# Side-chain variants of a nanobody against a QsdR TetR domain protein

A largely helical protein surface that mixes hydrophobic side chains with charges of both signs poses a double problem. A binder has to cover the nonpolar groups while leaving each nearby charge either solvated or suitably paired. The site considered here is such a surface, on the QsdR TetR regulatory C-terminal domain-containing protein from Aquisalimonas, and the binder is a nanobody (VHH).

Target sequence: MTTETRQPGVGADGPETSAGQRYAAILRQARSMFLAQERLDIGEIAGRLGLSRITIYRHMGNREHLVSEVLWSLSRDTLERARADARAADEPGFIGVYRRYNQYLGESAAFLQFLREESAFALRLLTRPDGAVRVRLMAALQELLEEDAHQNGRQLHLDTQTLAYVIVCIGESYLYPLIAMHNEPDLDRATEVVDLLLRP

Starting nanobody sequence: QVQLVESGGGLVQPGGSLRLSCAASGFTFKWYAMTWVRQAPGKGPEWIAVIQDKTALIRTDSTKGRFTISRDNAKNTLYLQMTSLKPEDTALYYCAKIEDFAGLHFERGPGTQVTVSS

Predicted complex (target, then binder):
């Protein structure tokens, strides 16, 4: 199993090609900078990699797409850690994973700083109906719901696509500064609401 | 397999200095942001500092100006230079590789104890 996502831009190439290796290096650098709480700047990334800004744009398109790819790849890896930790705690069902995912997001200084410092951009980027992060998160949550139903016999009152969408919307309502109550994240409450939603 | 081994702690008097080291192996060290975290008895973990490349961020006001994070990518080693140590700096200090949003829930080594006491 590979931990890398194929890239839609130059994206037919896998990580073993020269273009795929370049994309992976750019994404890796940007992820590290984001987690170190640096604002992602195309020129700074280029300088650290010894690449031109044009090369970064060729692989990533623009800053919005770069930030989307960084946020998704970090969210995906965080979700995978939450799955592993929930399994280790003997809580492998959807809510055990979702609770941990929300906990990790809510404790991430890098993620919370991004939401505070780029509030309008983050809200637009992460809640667009067809945004890459949102679509991928919904698909991941839908898969987890289907696994829970299949493996644990959980009875679901709605199809998993609809549930995943509603769960994402609930999370958004408790996370983003421009729409959350008191402009404060409350992902523990989001988890509680989702837990109630999923009761038979 | 990722391994992080901390060293350089010990007993020191107030006002003293220590240099902590973190030897890293099992991954390409230069590709990752690294952090120092401390945990005092009965308290939760506290992120002290983060370094990506040559750029460092000290995360707490209480250590700003007294602690300096640095790295040597050729030696796969992370450092924390601590000066003007105070009793409230007494804690277990450990390093970590940052690779997702769950930074405080990462795998870590045993850490190195720093004790500041008269």
């Amino acid at each position: 199993m590979t931990t890398e996502t194929r890239q839609p831009g130059v994206g037919a190439d896998g990580p073993e090609t020269s273009a795929g290796q370049r994309y992976a290096a750019i994404l890796r650098q940007a992820r590290s900078m984001f987690l170190a709480q640096e604002r992602l700047d195309i020129g700074e990334i280029a300088g650290r990699l010894g690449l031109s800004r044009i090369t970064i744009y060729r692989h990533m398109g623009n800053r919005e797409h770069l930030v989307s790819e960084v946020l998704w790849s970090l969210s995906r890896d965080t979700l995978e850690r939450a799955r592993a930790d929930a399994r280790a705690a003997d809580e492998p069902g959807f809510i055990g994973v979702y609770r941990r995912y929300n906990q990790y997001l809510g404790e991430s200084a890098a993620f919370l700083q991004f939401l505070r410092e780029e509030s309008a951009f983050a809200l637009r980027l992460l809640t667009r109906p067809d945004g890459a992060v949102r679509v991928r998160l919904m698909a991941a949550l839908q898969e987890l719901l289907e696994e829970d139903a299949h493996q644990n016999g959980r009875q679901l009152h709605l199809d998993t696509q609809t549930l995943a969408y509603v769960i994402v919307c609930i999370g958004e309502s408790y996370l983003y500064p421009l729409i959350a109550m008191h402009n404060e994240p409350d992902l523990d409450r989001a988890t509680e609401v989702v837990d109630l939603l999923l009761r038979p | 397999q990722v391994q992080l081994v901390e060293s350089g702690g010990g007993l020191v008097q107030p006002g003293g200095s220590l240099r902590l080291s973190c030897a890293a192996s099992g991954f390409t060290f230069k590709w990752y942001a690294m952090t120092w975290v401390r945990q005092a008895p009965g308290k939760g973990p506290e992120w002290i500092a983060v370094i990506q490349d040559k750029t460092a961020l000290i995360r707490t006001d209480s250590t700003k100006g007294r602690f300096t994070i640095s790295r040597d990518n050729a030696k796969n080693t992370l450092y924390l230079q601590m000066t003007s140590l105070k009793p409230e700096d007494t804690a277990l200090y450990y390093c970590a590789k940052i690779e997702d949003f769950a930074g405080l829930h990462f795998e870590r080594g045993p850490g190195t104890q720093v004790t500041v006491s008269s």

All structures and binding outcomes are model predictions, and experiments might show otherwise. Residues are numbered sequentially along each chain, without an antibody numbering scheme. Each round makes one mutation in the running best, which is initially the starting nanobody; CDR1, CDR2 and CDR3 denote its binding loops.

Round 1. The predicted affinity of the D100E variant sinks below that of the running best. In CDR3, Asp100 lies against target Asp77, Thr78 and Arg81 and forms a salt bridge with the arginine. Glutamate keeps the charge and adds a methylene group, but the variant cannot be placed reliably on the target. The shorter side chain may position its carboxylate better, and Asp100 is retained.

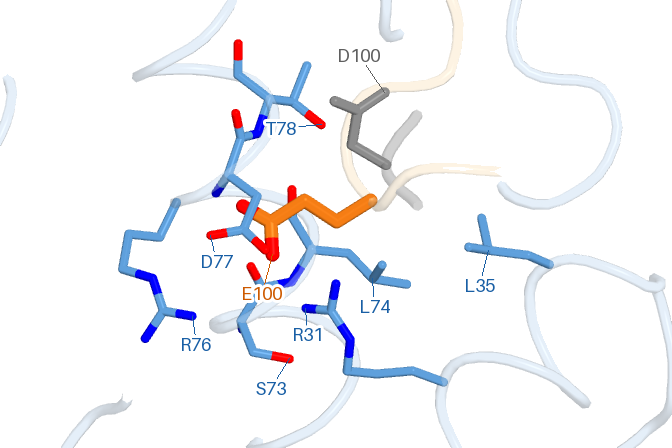
D100E laid onto the earlier design's pose, with the old side chain in gray, the new one in orange and target residues, including Leu74, Asp77 and Thr78, in blue. Only one of the repeated predictions is pictured each time, with dashes for its possible hydrogen bonds; the text follows the consensus of the predictions, so the two can differ.

Round 2. Judged against the running best, the T55K variant's predicted hold on the target is far firmer. Thr55 in CDR2 only grazes target Glu38 and Arg48, whereas lysine rests against Glu38, although it also brings a like charge near Arg48. Elsewhere, binder Ala33 gains contact with target Ala36, and binder Arg59 hydrogen-bonds to target Gln37. A long, positive side chain beside the glutamate, together with these additions, plausibly outweighs the repulsion. T55K is carried forward.

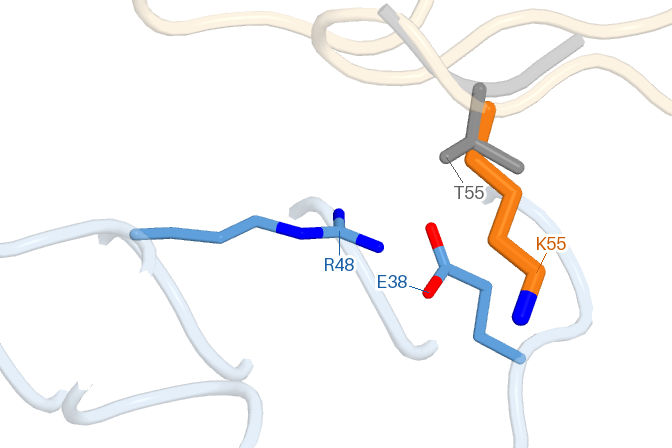
T55K with target Glu38 and Arg48.

Round 3. The D53R variant is predicted to bind the target far worse than the running best. Asp53 in CDR2 makes only marginal contact with target Arg48, and the arginine variant has no dependable modelled pose. Charges interact without touching, so replacing an acid with a bulky cation near Arg48 may turn attraction into repulsion. Asp53 stays.

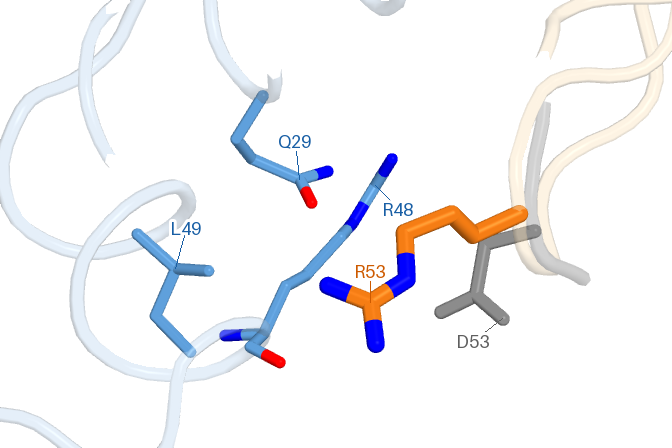
D53R laid onto the earlier design's pose, with target Gln29, Arg48 and Leu49.

Round 4. With F101H, computed affinity falls far below that of the running best. Phe101 in CDR3 occupies a pocket formed by target Phe34, Leu35, Leu74, Ser75, Thr78, Leu105, Ser108 and Phe111, and makes a backbone hydrogen bond to Thr78. The histidine variant's placement is uncertain. Its ring nitrogens are costly to remove from water, which probably suits this largely nonpolar pocket poorly. Phe101 is kept.

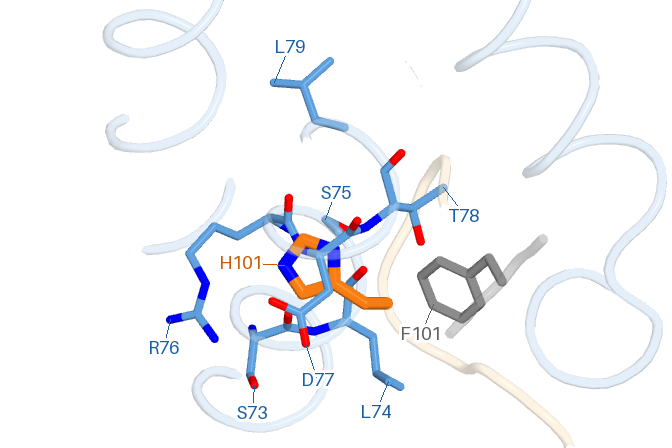
F101H laid onto the earlier design's pose, with target residues including Leu74, Ser75 and Thr78.

Round 5. Relative to the running best, the F101Y variant's modelled hold is neither firmer nor looser. Tyrosine preserves the backbone hydrogen bond to target Thr78 and most of the pocket contacts, losing those with target Phe34 and Leu35. The pocket appears to tolerate the added hydroxyl without gaining from it, and the running best keeps phenylalanine.

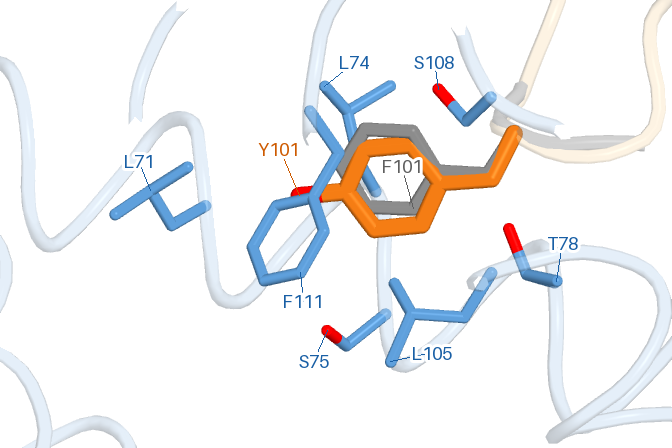
F101Y with target Leu71, Leu74, Ser75, Thr78, Leu105, Ser108 and Phe111.

Round 6. For K55E, the prediction is much weaker binding than the running best. Binder Lys55 lies along target Glu38, close to the like charge of target Arg48. Glutamate could in principle pair with that arginine, yet no convincing complex emerges. The order of lysine over both threonine and glutamate suggests that Glu38 is the more influential neighbour at this position. Lys55 remains.

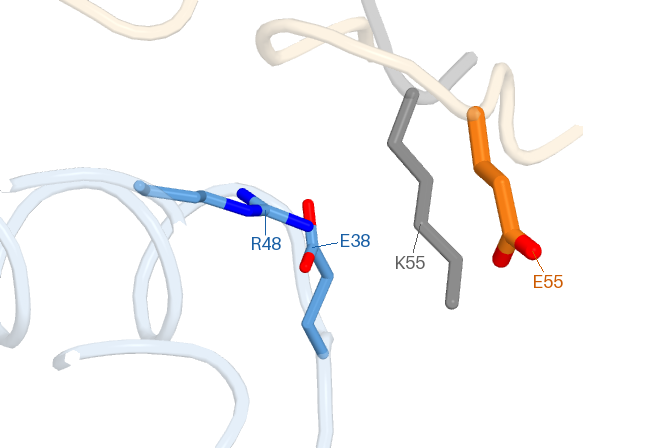
K55E with target Glu38 and Arg48.

Round 7. The H105S variant's expected affinity drops below that of the running best. His105 in CDR3 sits against target Tyr104 and hydrogen-bonds to target Glu107. Serine makes neither contact and merely brushes target Arg81. It is probably too short to replace a ring that supplies both a packing surface and a polar partner, so His105 is retained.

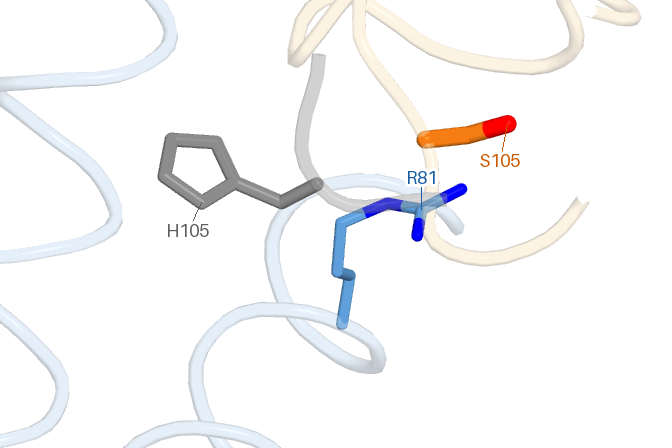
H105S with target Arg81, the old binder laid onto the new pose.

Round 8. Compared with the running best, the A33Y variant's predicted hold is far looser. Ala33 in CDR1 makes a backbone hydrogen bond to target Ser32 and touches target Ala36, so the loop runs very close to the target helix. No reliable pose is obtained with tyrosine, whose ring probably cannot fit without pushing the chains apart. Ala33 stays.

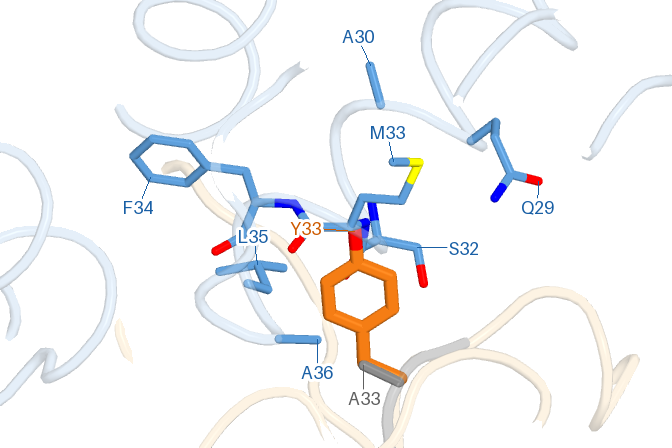
A33Y laid onto the earlier design's pose, with target residues including Ser32, Met33 and Ala36.

Round 9. The Q52D variant is computed to bind worse than the running best. Gln52 in CDR2 hydrogen-bonds to target Ser32 and Arg48 and lies against target Ser32, Met33 and Ala36. Aspartate keeps the Ala36 contact and forms a salt bridge with Arg48, as binder Asp53 now does too, but it places negative charge near target Glu38. Binder Trp31 also loses its backbone hydrogen bond to Ser32, and binder Ala33 its contact with Ala36. Repulsion and lost contacts seem to cost more than the new ion pairs return, and the mutation is set aside.

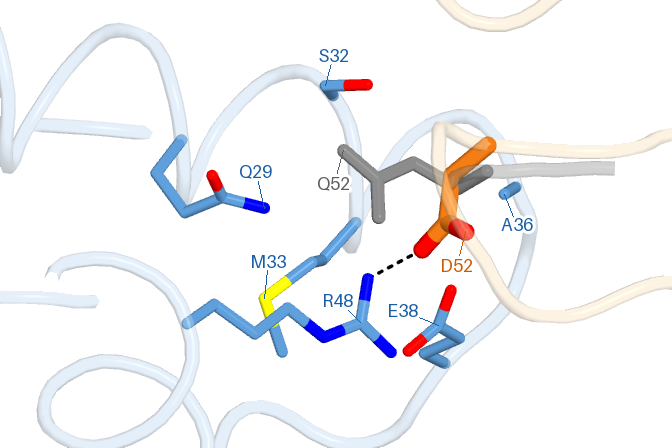
Q52D with target Gln29, Ser32, Met33, Ala36, Glu38 and Arg48.

Round 10. The predicted affinity of V50T lies far below that of the running best. Val50 in CDR2 contacts target Ala36, and the similarly shaped threonine does the same, while the salt bridge between binder Glu99 and target Arg81 is lost elsewhere. These contacts do not readily explain so large an effect. One possibility is the cost of burying a hydroxyl against a nonpolar methyl group. Val50 is kept.

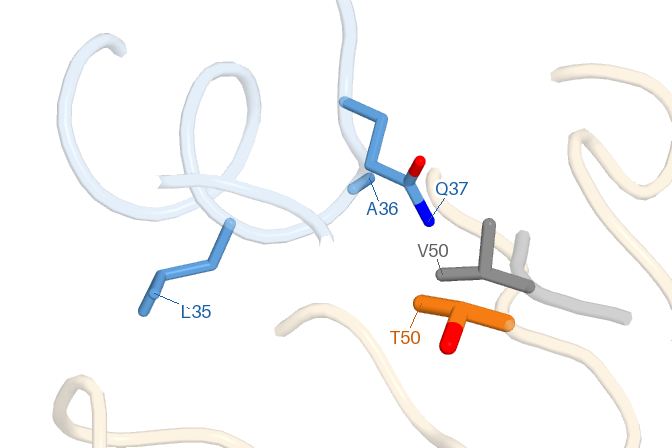
V50T with target Leu35, Ala36 and Gln37.

Round 11. Judged against the running best, the A102S variant's computed hold is about the same. Ala102 in CDR3 rests against target Tyr104; serine keeps this contact and adds a hydrogen bond to target Arg81. The new bond may only repay the interactions with water that both partners give up. The running best keeps Ala102.

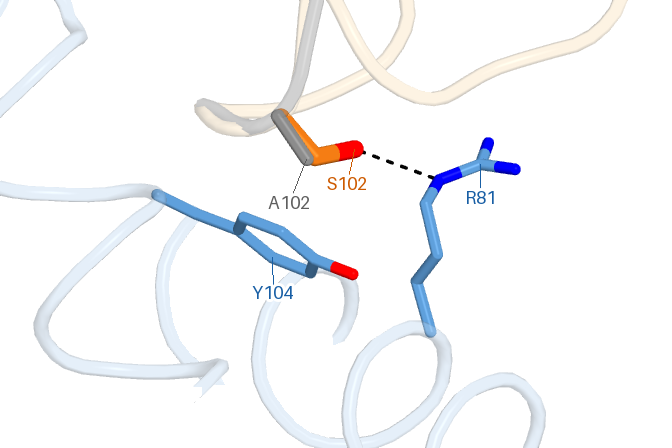
A102S with target Arg81 and Tyr104.

Round 12. The F106T variant is predicted to bind better than the running best. Phe106 in CDR3 leans on target Arg81, whereas threonine hydrogen-bonds to it. Binder Arg59 gains contact with target Ala109, and binder Glu99 loses its salt bridge to Arg81. A small polar group may suit this arginine better than a phenyl ring does. The gain also suggests that loss of the same salt bridge is not enough to explain round 10. F106T is carried forward, giving T55K/F106T.

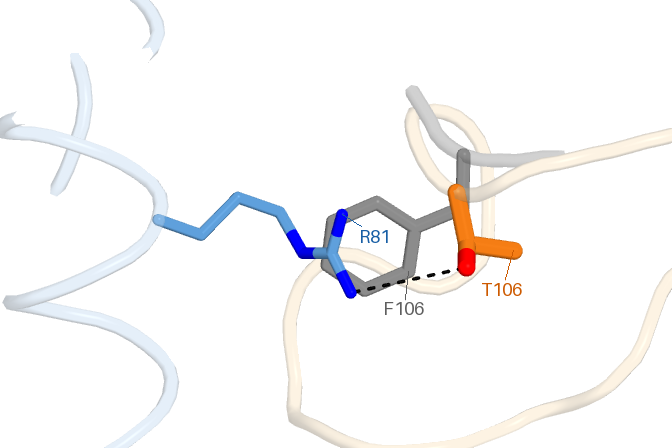
F106T with target Arg81.

Round 13. With A102Q, modelled affinity sinks far below that of the running best. Binder Ala102 contacts target Tyr104, and the glutamine variant has no trustworthy placement. Because serine is tolerated here, size is a likelier cause than polarity: there may be little room between CDR3 and the tyrosine. Ala102 remains.

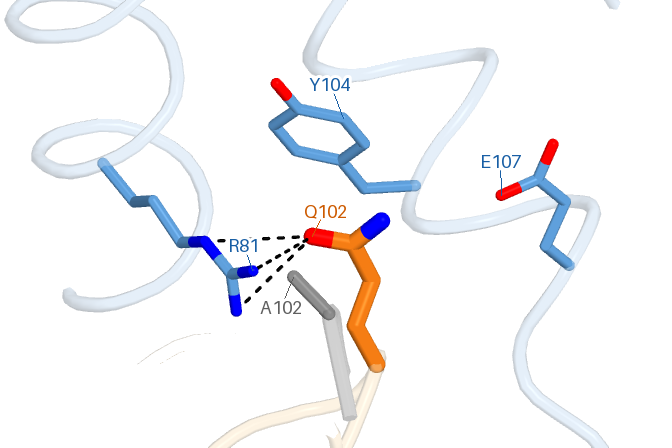
A102Q with target Arg81, Tyr104 and Glu107.

Round 14. Set against the running best, the Q52W variant's expected hold is much looser. Binder Gln52 fits against target Ser32, Met33 and Ala36, with hydrogen bonds to Ser32 and target Arg48. The bound arrangement with tryptophan is unresolved. Its rigid indole probably crowds the helix, and it lacks the amide oxygen that can accept a hydrogen bond from arginine. The mutation is not kept.

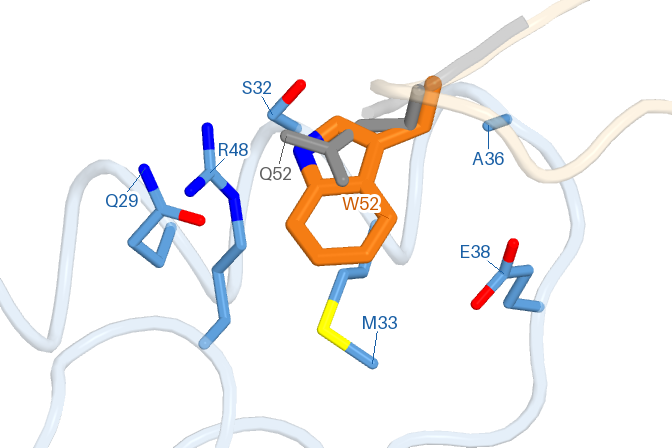
Q52W with target Gln29, Ser32, Met33, Ala36, Glu38 and Arg48.

Round 15. For Q52S, the prediction is far stronger binding than the running best. Serine gives up the glutamine's contacts with target Ser32, Met33 and Ala36, and hydrogen-bonds to both target Glu38 and Arg48. Binder Asp53 gains a hydrogen bond to target Gln29, binder Lys54 meets Arg48, and binder Glu99 recovers its salt bridge with target Arg81, although binder Trp31 loses its backbone hydrogen bond to Ser32. A small neutral hydroxyl can serve both charges without the repulsion of aspartate or the bulk of tryptophan, and may let CDR2 settle more favorably. Q52S is carried forward.

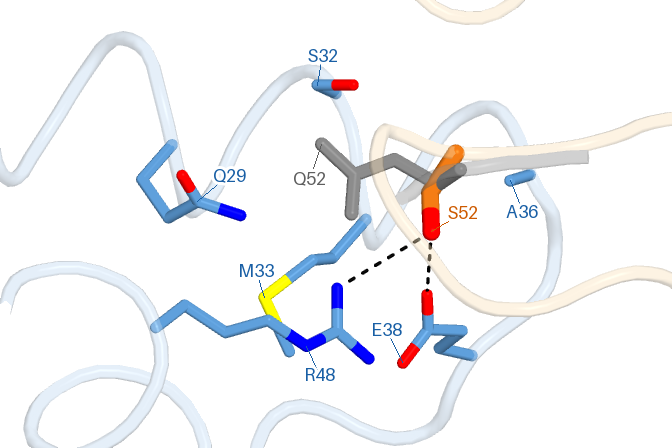
Q52S with target Gln29, Ser32, Met33, Ala36, Glu38 and Arg48.

Round 16. The predicted affinity of F101Y, now made in the Q52S/T55K/F106T background, stays level with that of the running best. As in round 5, tyrosine loses target Phe34 and Leu35 but keeps the other pocket contacts and the backbone hydrogen bond to target Thr78. The intervening mutations seem not to alter the pocket's tolerance, and Phe101 stays.

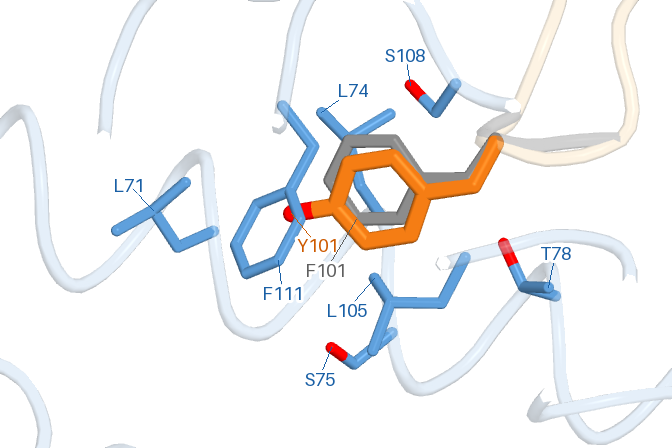
F101Y with target Leu71, Leu74, Ser75, Thr78, Leu105, Ser108 and Phe111.

Round 17. Judged against the running best, the F101L variant's modelled hold is neither firmer nor looser. Of the phenylalanine's partners, leucine retains only target Leu74, Thr78 and Leu105, along with the backbone hydrogen bond to Thr78. Taken with the histidine and tyrosine variants, this suggests that covering that part of the pocket with hydrophobic surface matters more than having an aromatic ring. The running best is unchanged.

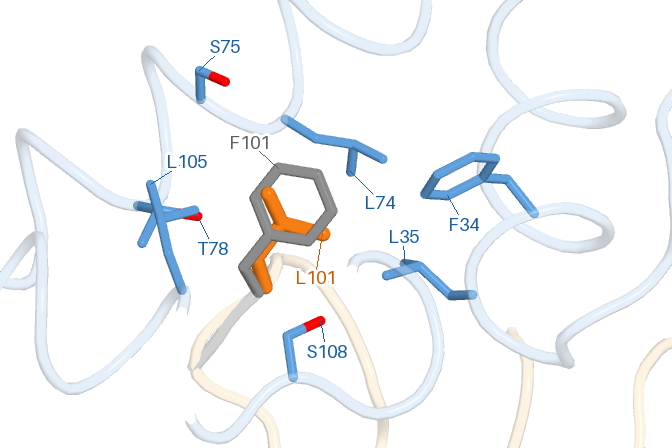
F101L with target Phe34, Leu35, Leu74, Ser75, Thr78, Leu105 and Ser108.

The best design overall is Q52S/T55K/F106T. It is predicted to bind far better than the starting nanobody, and its interface is modelled with confidence.

Final nanobody sequence: QVQLVESGGGLVQPGGSLRLSCAASGFTFKWYAMTWVRQAPGKGPEWIAVISDKKALIRTDSTKGRFTISRDNAKNTLYLQMTSLKPEDTALYYCAKIEDFAGLHTERGPGTQVTVSS

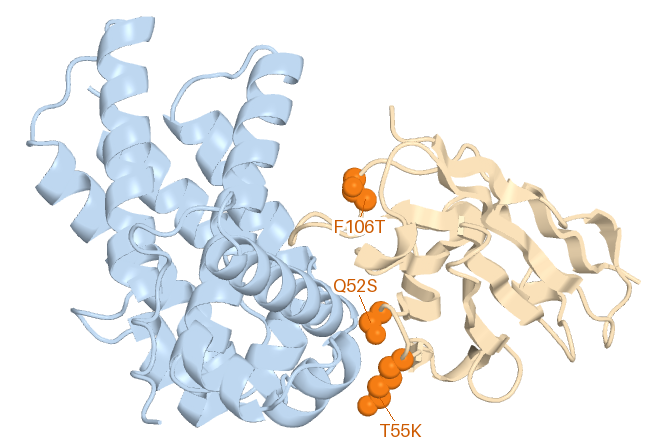
The whole final complex, with the target in pale blue, the binder in pale orange and the side chains that differ from the start as orange spheres.

In CDR3, the predictions favor a hydrophobic residue at position 101, seated against target Leu74, Thr78 and Leu105; phenylalanine, tyrosine and leucine serve about equally. Around it they favor Asp100 paired with target Arg81, alanine or serine at 102 beside target Tyr104, and His105 reaching Tyr104 and target Glu107. Threonine is preferred to phenylalanine at 106, although its hydrogen bond to Arg81 is not among the contacts of the final model.

In CDR1 and CDR2, the predictions favor small Ala33 and nonpolar Val50 against the target helix bearing Ser32 and Ala36. The target's charges are best met by binder Ser52 between Glu38 and Arg48, binder Asp53 in a salt bridge with Arg48, and binder Lys55 beside Glu38. The changes to avoid, on these predictions, are added bulk at binder positions 33, 52 and 102, an acid at 52 or 55, arginine at 53, a longer acid at 100, shortening of 105 to serine, and the more polar threonine at 50 or histidine at 101.